The starting design is an antibody Fv directed at a GCN5-related N-acetyltransferase from Flavobacteriales.

Target sequence: MEIRIELQENDQQKEFFLYDGDKKIGELTFSVKDGYMIINHTGVNVEYRGQGLAEKLVLKGIDYAKENNLKIRPYCSYVSNYMMKHPEYQDIL

Starting design: VH: QVQLVQSGAEVKKPGSSVKVSCKASGGSFNNDIINWVRQAPGQGLEWMGGIIPVYDRTNYAQKFQGRVTITADKSTSTAYMELSSLRSEDTAVYYCARLAGYDPDNPGLLSVWGQGTTVTVSS VL: QSVLTQPPSASGTPGQRVTISCSGSSSNGRLPFINWYQQLPGTAPKLLIYDNDDRPSGVPDRFSGSKSGTSASLAISGLQSEDEADYYCAADDFVILGVVFGGGIKLTVL

Predicted starting complex, target first:
């Protein structure tokens, strides 16, 4: 299993795509507005769930927010719950 | 089409408890954030608390901490709000609502409210 | 915790543009993203504006939002009699899974 995360973007939205080799297996979808990274969706293909891969996407999103001096608005319930469980990241909400 | 349907009106005595139900249909209940908001007669909206059903993650407004309990039954797609030690100032319409969130089954629906449940507290 | 303040009432005449305001403070001195709700008498609130200035599908473009400093505004152009309602500003707080509402403003169309 060869896991990597790539940023894809267009005029309207940005996505972190999660790959296993050449196969796209998940995504974190977001936009940037007024100093916030607004996370709309986080998903991992069902056959890949239970391996901590959604967490890798969230951590990549957190790194992106820090690198770009952004706060996070987690419309996605996975990210919202993750941030509530990890008080070390609450200062970027 | 996401809908939230609430239980019917209730009349309660001071000191008692009330439990209001909120049944979701047409969407992904488990991944939603379900909020409870009340509105006393002639007054504004007041957030009481919320739950993420899939994680059983709750939080409550400080004003209601210790008196409110919010739960969810994922098998019936139903959230509940129970308010104890009722007082006359608890007379209000109680709403359940999805106030923010993404629903992959219904893209573009950012806010859905139940019809409201009137609770009257009188002696 | 954020506190959102709105004037209690506003009025306008049909065809005019009205602006209704929401001001706030928080522990860091910044106004968070503001949502706006319309509540017609006897009904549940309806989302008009989210994230300061975005409109949900189905909301007319004569409703617009803006934010500057510690103040947010909802503007209604081409005012109509059906716009007579209560209007609430609100802010989400995802750290506590919570929402703060302003006190609401009653808009009368004269």
């Amino acid at each position: 299993m060869e896991i990597r995360i790539e940023l894809q973007e267009n005029d309207q939205q940005k996505e972190f795509f999660l790959y296993d080799g050449d196969k796209k297996i998940g995504e974190l979808t977001f936009s940037v507005k007024d100093g916030y990274m607004i996370i709309n969706h986080t998903g991992v293909n069902v056959e890949y769930r239970g391996q901590g891969l959604a967490e890798k996407l969230v951590l990549k999103g957190i790194d992106y927010a820090k690198e770009n001096n952004l706060k996070i608005r987690p419309y996605c319930s996975y990210v919202s719950n993750y941030m509530m469980k990890h008080p070390e990241y609450q200062d970027i909400l | 089409q996401v809908q939230l349907v609430q239980s019917g009106a209730e009349v309660k005595k001071p000191g008692s408890s009330v439990k209001v139900s909120c049944k979701a249909s047409g969407g992904s209940f488990n991944n939603d954030i379900i909020n409870w908001v009340r509105q006393a007669p002639g007054q504004g909206l007041e957030w009481m608390g919320g739950i993420i059903p899939v994680y059983d993650r709750t939080n409550y407004a400080q004003k209601f901490q210790g008196r409110v309990t919010i739960t969810a039954d994922k098998s019936t797609s139903t959230a509940y709000m129970e308010l104890s030690s009722l007082r006359s100032e608890d007379t209000a319409v109680y709403y359940c609502a999805r106030l923010a969130g993404y629903d992959p089954d219904n893209p573009g629906l950012l806010s859905v409210w139940g019809q409201g449940t009137t609770v009257t507290v009188s002696s | 915790q954020s506190v959102l303040t709105q004037p209690p009432s506003a009025s306008g005449t049909p065809g005019q543009r009205v602006t209704i305001s929401c001001s706030g403070s928080s522990s860091n001195g910044r106004l968070p993203f503001i949502n706006w709700y319309q509540q017609l008498p006897g009904t549940a609130p309806k989302l008009l504006i989210y994230d300061n200035d975005d409109r949900p599908s189905g909301v007319p473009d004569r409703f617009s939002g803006s934010k500057s400093g510690t103040s947010a505004s909802l503007a209604i152009s081409g005012l109509q009699s059906e716009d007579e309602a209560d209007y609430y500003c609100a802010a989400d707080d995802f750290v506590i899974l919570g929402v703060v509402f302003g006190g609401g403003i009653k808009l009368t169309v004269l």

Every structure and every change in binding described here is a computed prediction, not a measurement. Binder residues carry H: for the heavy chain or L: for the light chain, and target residues have no prefix. Numbering runs sequentially along each chain rather than following an antibody scheme.

The light chain supplies most of the interface. L:Phe33 lies across a strand-and-loop surface made of Lys33, Asp34, Tyr36, Ile38 and Arg73. Around it, L:Asp53 and L:Asp54 form salt bridges with Lys33, and L:Asp51 and L:Asp92 with Arg73. L:Phe94 rests on Arg73, Pro74 and Tyr75. The heavy chain meets a target helix, with H:Tyr55 against Ser77, Tyr78 and Asn81, and H:Arg57 reaching Asn81 and Met84.

## Candidate 1: H:L109G

H:Leu109, in CDR-H3, has no lasting contact with the target. With glycine in its place, the binder is predicted to bind better.

The glycine makes no contact either, but H:Arg57 and the backbone of L:Phe94 gain hydrogen bonds to Ser80, while some light-chain packing is lost. The benefit is probably indirect, perhaps because removing bulk lets the loops settle differently. This candidate becomes the running best.

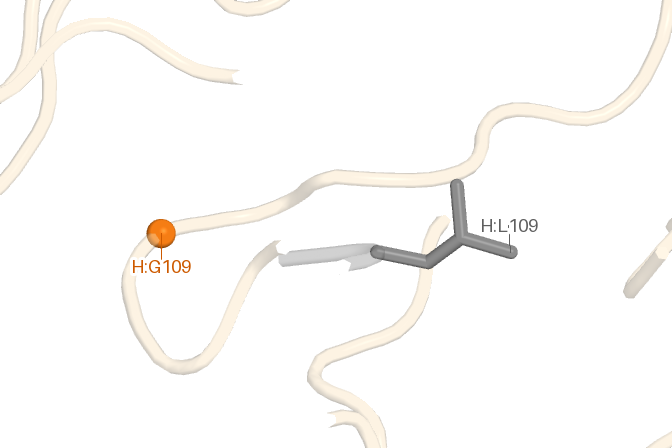
H:L109G has no target residue near enough to draw; close-ups show the old side chain in gray, the new one in orange and any target residues in blue. Dashes in these pictures mark polar contacts in a single prediction; some don't hold up in repeat predictions, and the text doesn't count them.

## Candidate 2: L:F33K

In the running best, L:Phe33 of CDR-L1 lies against Asp34, Tyr36 and Arg73. Once it is replaced by lysine, the modelled interaction is severely undermined.

The binder can no longer be placed reliably, so its contacts are unknown. A likely cause is the exchange of a nonpolar ring for a positive charge close to the target's own Lys33 and Arg73. Phenylalanine stays.

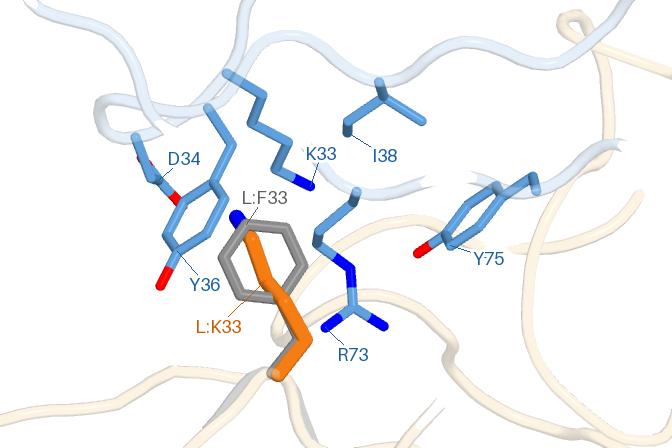
L:F33K, laid onto the earlier pose, is shown with Lys33, Asp34, Tyr36, Ile38 and Arg73.

## Candidate 3: L:V95R

L:Val95, in CDR-L3, touches Pro74, Met83, Met84 and Leu93. As a result of its replacement by arginine, predicted affinity increases.

Arginine keeps the contact with Leu93 and hydrogen-bonds to the backbone of Gln90 and Leu93. H:Ile52 also comes to rest on Ser77 and Ser80. These gains plausibly outweigh both the lost contacts and the like charge of nearby Lys71. The replacement is carried forward.

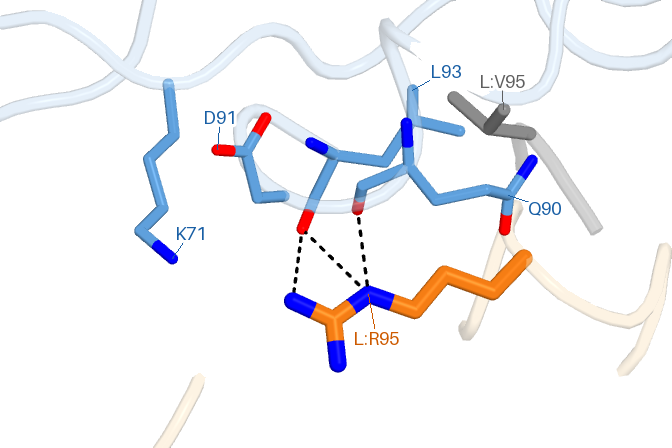
L:V95R is shown with Lys71, Gln90, Asp91 and Leu93, the old binder laid onto the new pose.

## Candidate 4: H:Y102H

H:Tyr102, in CDR-H3, leans on Asn40 and His41. Carrying histidine there, the binder forms a predicted interaction that roughly matches that of the running best.

The smaller ring only grazes Asn40, which suggests that the tyrosine's packing contributes little. The running best is unchanged.

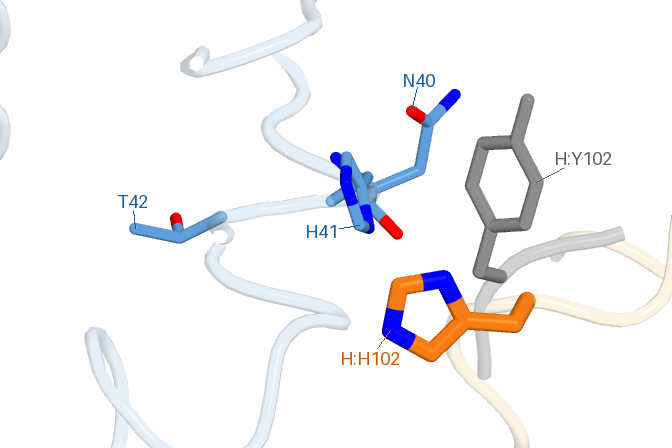
H:Y102H is shown beside Asn40, His41 and Thr42.

## Candidate 5: L:D92W and L:R95Y

Both replacements fall in CDR-L3. L:Asp92 forms a salt bridge with Arg73 and a hydrogen bond with Tyr75, while L:Arg95 holds the backbone of Gln90 and Leu93. The computed verdict on the pair is strongly detrimental.

No dependable arrangement of the complex emerges. Two large rings may crowd the interface while removing polar bonds, but their effects cannot be separated. Neither is kept.

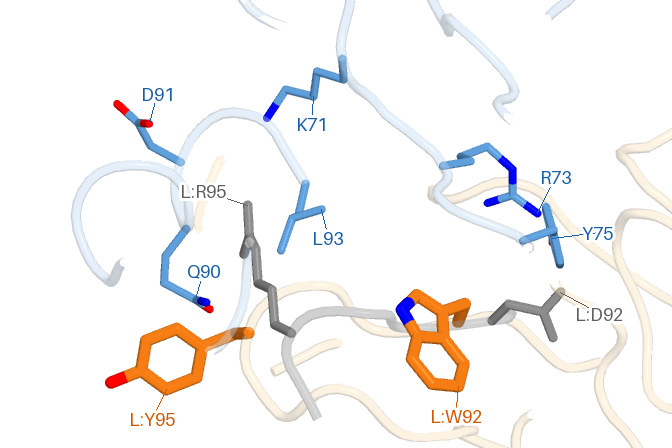
L:D92W and L:R95Y, laid onto the earlier pose, are shown with Lys71, Arg73, Tyr75, Gln90 and Leu93.

## Candidate 6: L:F33M and L:R95V

L:Phe33 now covers Lys33, Asp34, Tyr36 and Arg73, and L:Arg95 bonds to Gln90 and Leu93. With methionine at the first position and valine back at the second, the binder is expected to bind about as well as before.

Methionine covers the same patch plus Ile38, and L:Asn52 and L:Lys67 engage Asp34. Valine touches Leu93 without the backbone hydrogen bonds. Since valine alone fares worse than arginine, methionine may be making up the difference. The pair is not adopted.

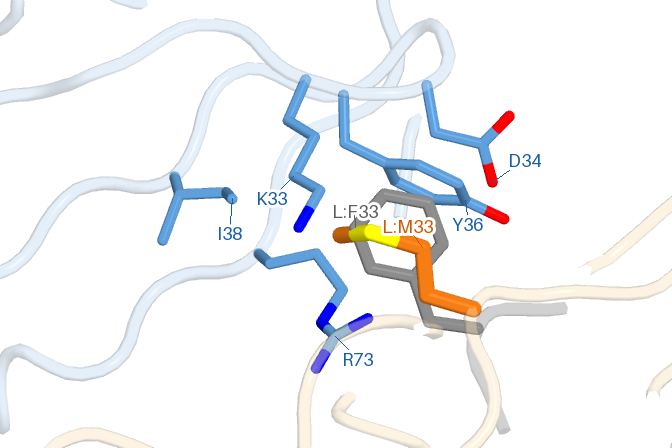
L:F33M is shown among Lys33, Asp34, Tyr36, Ile38 and Arg73.

## Candidate 7: H:A100Q and L:L97V

H:Ala100 of CDR-H3 just brushes Tyr75, and L:Leu97 of CDR-L3 sits against Met84. Once both replacements are made, the predicted interaction is weakened.

Glutamine still only skims Tyr75, and valine still meets Met84, so these contacts do not explain the result. Elsewhere L:Asp51 gains a hold on Tyr75, but H:Ile52 leaves Ser77 and Ser80, which may signal a poorer fit on the helix. Neither replacement can be blamed alone, and both are dropped.

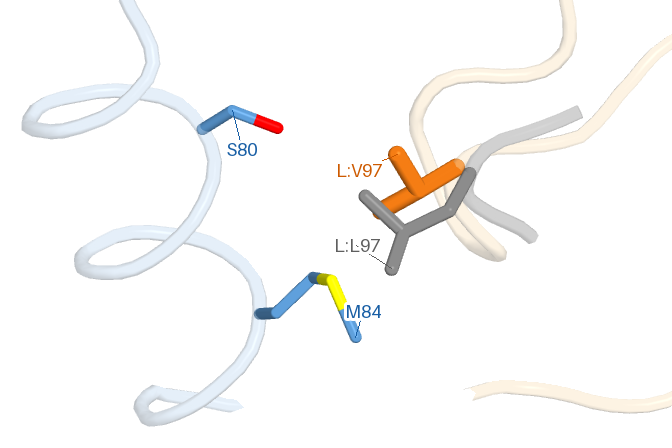
L:L97V is shown next to Ser80 and Met84.

## Candidate 8: H:R57T and L:F33L

H:Arg57, in CDR-H2, hydrogen-bonds to Asn81 and stretches along Met84 and Lys85. L:Phe33 still covers Lys33, Asp34, Tyr36 and Arg73. As a result of the two replacements, computed affinity increases.

Threonine keeps the bond to Asn81 without putting a positive charge beside Lys85. Leucine fits against Asp34, Tyr36 and Ile38, and Asp34 gains a hydrogen bond from L:Asn52 and a salt bridge from the framework residue L:Lys67. Those bonds also appear in the methionine candidate, so removing the ring may let this target loop come closer. Either replacement could account for the gain, and both enter the running best.

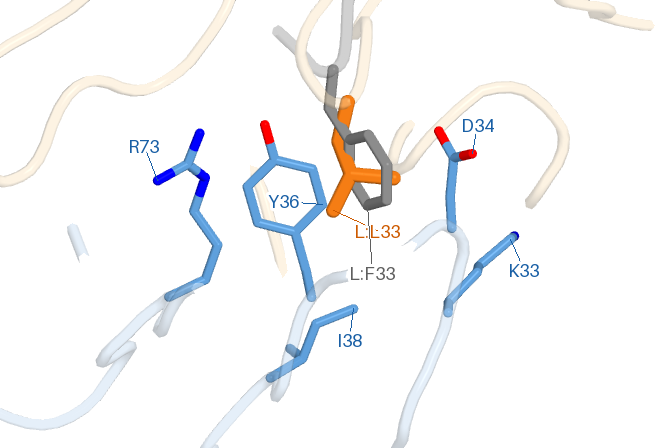
L:F33L is shown among Lys33, Asp34, Tyr36, Ile38 and Arg73.

## Candidate 9: H:S111A

H:Ser111, in CDR-H3, makes no persistent contact with the target. Carrying alanine instead, the binder has a modelled interaction on a par with that of the running best.

Alanine also stays clear of the target, and the lost hydroxyl appears to matter little. Serine remains.

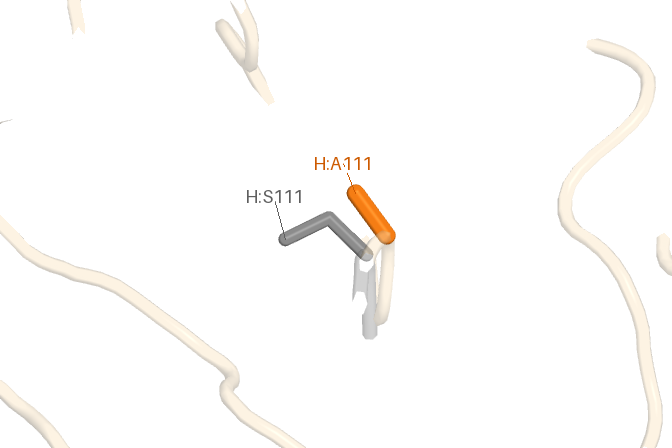
H:S111A is shown with no target residue close enough to draw.

## Candidate 10: H:P107I

H:Pro107, also in CDR-H3, makes only glancing contact with Tyr75. The predicted effect of isoleucine here is inconsequential.

Isoleucine has no regular contact with the target, so neither that light touch nor proline's rigidity seems essential. The replacement is not kept.

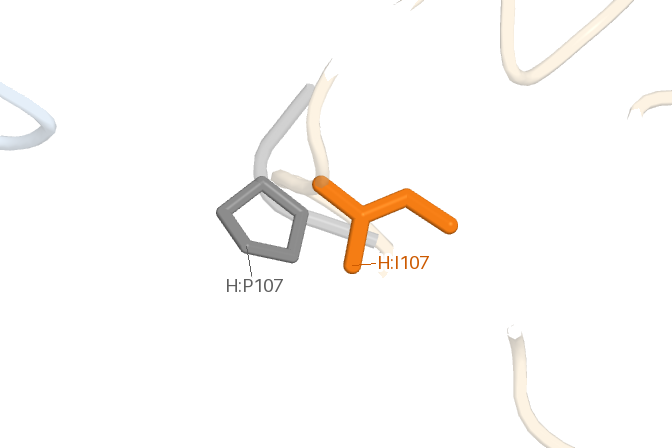
H:P107I is shown without target residues, as none lies near enough.

## Candidate 11: H:I33S

H:Ile33, in CDR-H1, only just reaches Ser80. With serine there, the binder ends up with worse predicted binding.

Serine loses that touch. Although some contacts form elsewhere, H:Ile52 comes away from Ser77 and Ser80, and H:Ala100 from Tyr75. The isoleucine may therefore act as a support that holds neighbouring loops against the target, and it stays.

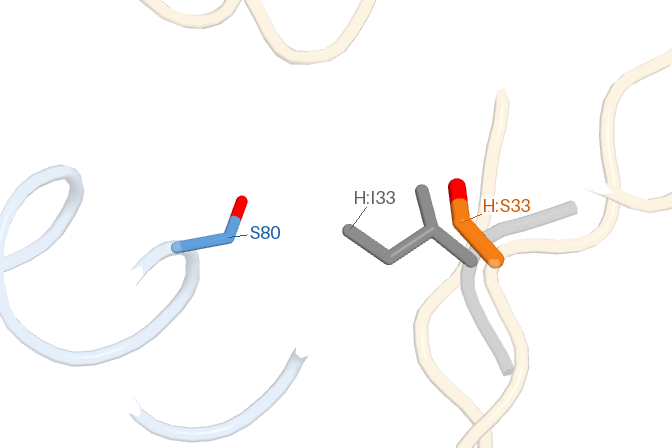
H:I33S is shown near Ser80.

## Candidate 12: L:D92N

In the running best, L:Asp92 lies against Tyr75 and hydrogen-bonds to it. Once it becomes asparagine, the predicted interaction is essentially preserved.

Asparagine hardly meets Tyr75, but the backbones of H:Asn31 and H:Gly101 gain hydrogen bonds to Ser77, which may compensate. The negative charge appears dispensable when the side chain keeps its size and polarity. The running best retains aspartate.

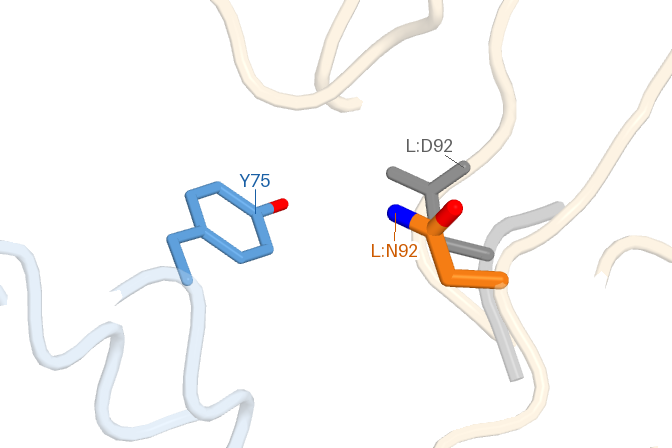
L:D92N is shown beside Tyr75.

## Candidate 13: L:R30Y

L:Arg30, in CDR-L1, forms a salt bridge with Asp34. After its replacement by tyrosine, predicted affinity holds.

Tyrosine finds no stable partner on the target. The bridge may be redundant, since L:Asn52 and L:Lys67 also engage Asp34. Tyrosine is not adopted.

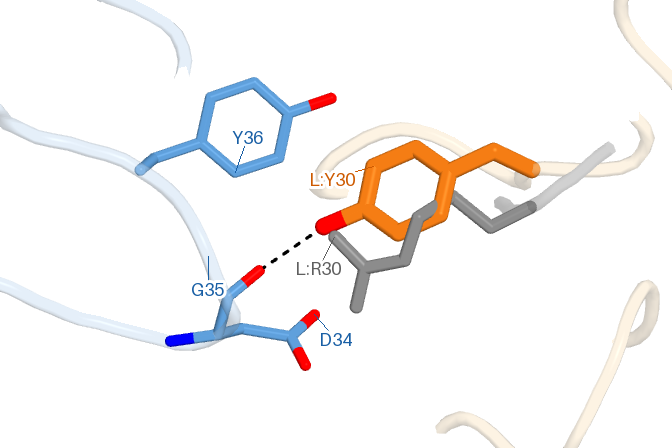
L:R30Y is shown with Asp34, Gly35 and Tyr36.

## Candidate 14: L:R30G

This replacement removes the whole side chain with which L:Arg30 reaches Asp34. Carrying glycine, the binder forms a computed interaction about equal to that of the running best.

Glycine does not engage the target. That a large ring and no side chain fare alike supports the inference that this salt bridge adds little. Arginine remains.

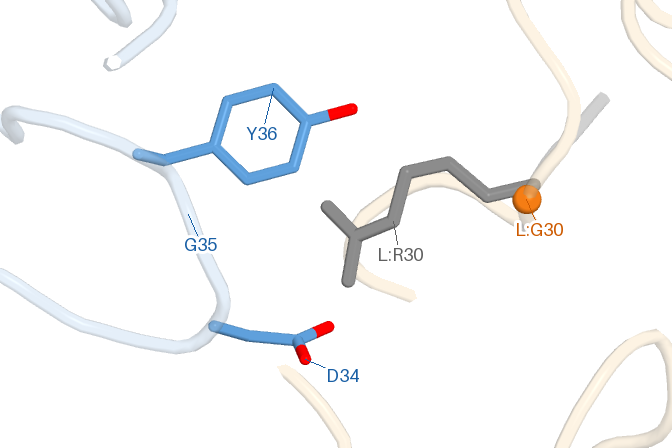
L:R30G is shown with Asp34, Gly35 and Tyr36.

## Candidate 15: L:F94Y

L:Phe94, in CDR-L3, nestles against Arg73, Pro74 and Tyr75. The computed verdict on tyrosine is detrimental.

The ring touches the same residues, but L:Asp92 gives up its hold on Tyr75 to L:Asp51, and H:Ile52 loses Ser77. The added hydroxyl may be hard to accommodate without shifting the surrounding interface. Phenylalanine is retained.

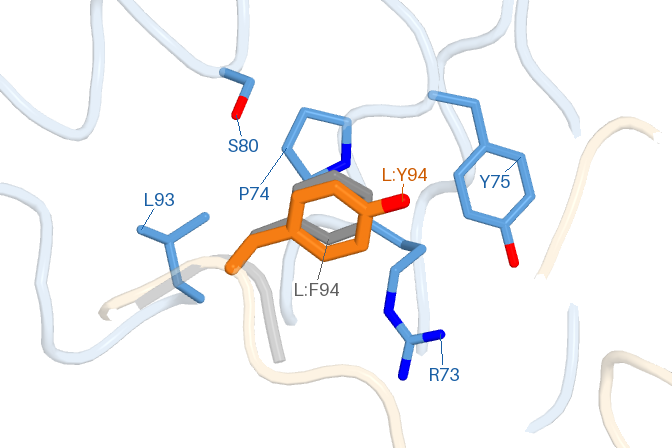
L:F94Y is shown among Arg73, Pro74, Tyr75, Ser80 and Leu93.

## Candidate 16: L:N28H and L:D92P

L:Asn28 of CDR-L1 has no sustained target contact, whereas L:Asp92 bonds to Tyr75. With histidine and proline in their places, the binder is predicted to bind worse.

Histidine only brushes Lys71 and Asp91. Proline meets Arg73 but offers no hydrogen bond to Tyr75, and Asp34 loses both L:Leu33 and L:Lys67. Since asparagine is tolerated with little Tyr75 contact, the cause may lie in proline's backbone constraint or in the histidine. Both are set aside.

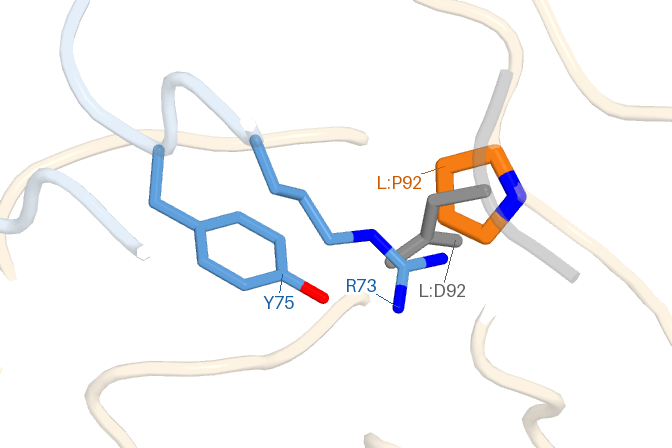
L:D92P is shown with Arg73 and Tyr75.

## The best design and what the target favors

The best design carries H:L109G, H:R57T, L:F33L and L:V95R. It is predicted to bind far better than the start, and its interface is modelled with confidence.

Final design: VH: QVQLVQSGAEVKKPGSSVKVSCKASGGSFNNDIINWVRQAPGQGLEWMGGIIPVYDTTNYAQKFQGRVTITADKSTSTAYMELSSLRSEDTAVYYCARLAGYDPDNPGGLSVWGQGTTVTVSS VL: QSVLTQPPSASGTPGQRVTISCSGSSSNGRLPLINWYQQLPGTAPKLLIYDNDDRPSGVPDRFSGSKSGTSASLAISGLQSEDEADYYCAADDFRILGVVFGGGIKLTVL

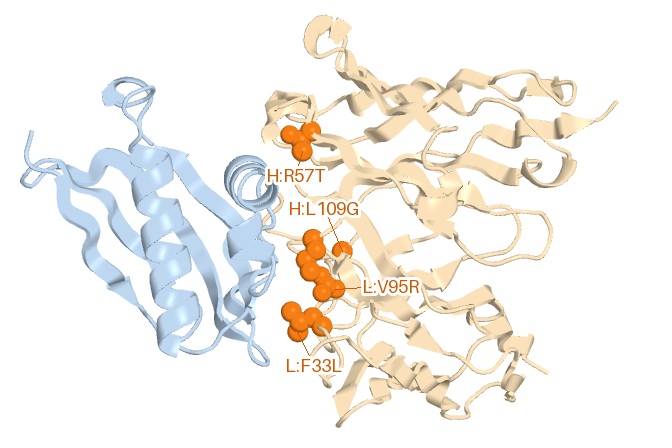
The whole final complex is shown with the target in pale blue, the binder in pale orange and the side chains that differ from the start as orange spheres.

On the light chain, the predictions favor a nonpolar side chain at L:33 against Tyr36 and Ile38, with leucine in the best design. They favor phenylalanine over tyrosine at L:94, against Arg73, Pro74 and Tyr75, and arginine over valine at L:95, near Leu93. A small polar residue, aspartate or asparagine, suits L:92. Around these positions, the CDR-L2 aspartates pair with Lys33, and L:Asn52 and L:Lys67 with Asp34, though no candidate tests them directly.

On the target helix, the best design places H:Ile52 and H:Tyr55 against Ser77 and its neighbours, with H:Thr57 hydrogen-bonding to Asn81. Residues with little or no target contact also count, as the predictions prefer isoleucine to serine at H:33 and glycine to leucine at H:109. L:30, H:102, H:107 and H:111 tolerate the replacements tried.

Above all, the predictions argue against lysine at L:33 and against large aromatic rings at L:92 and L:95 together. They also disfavor H:A100Q combined with L:L97V, and L:N28H combined with L:D92P.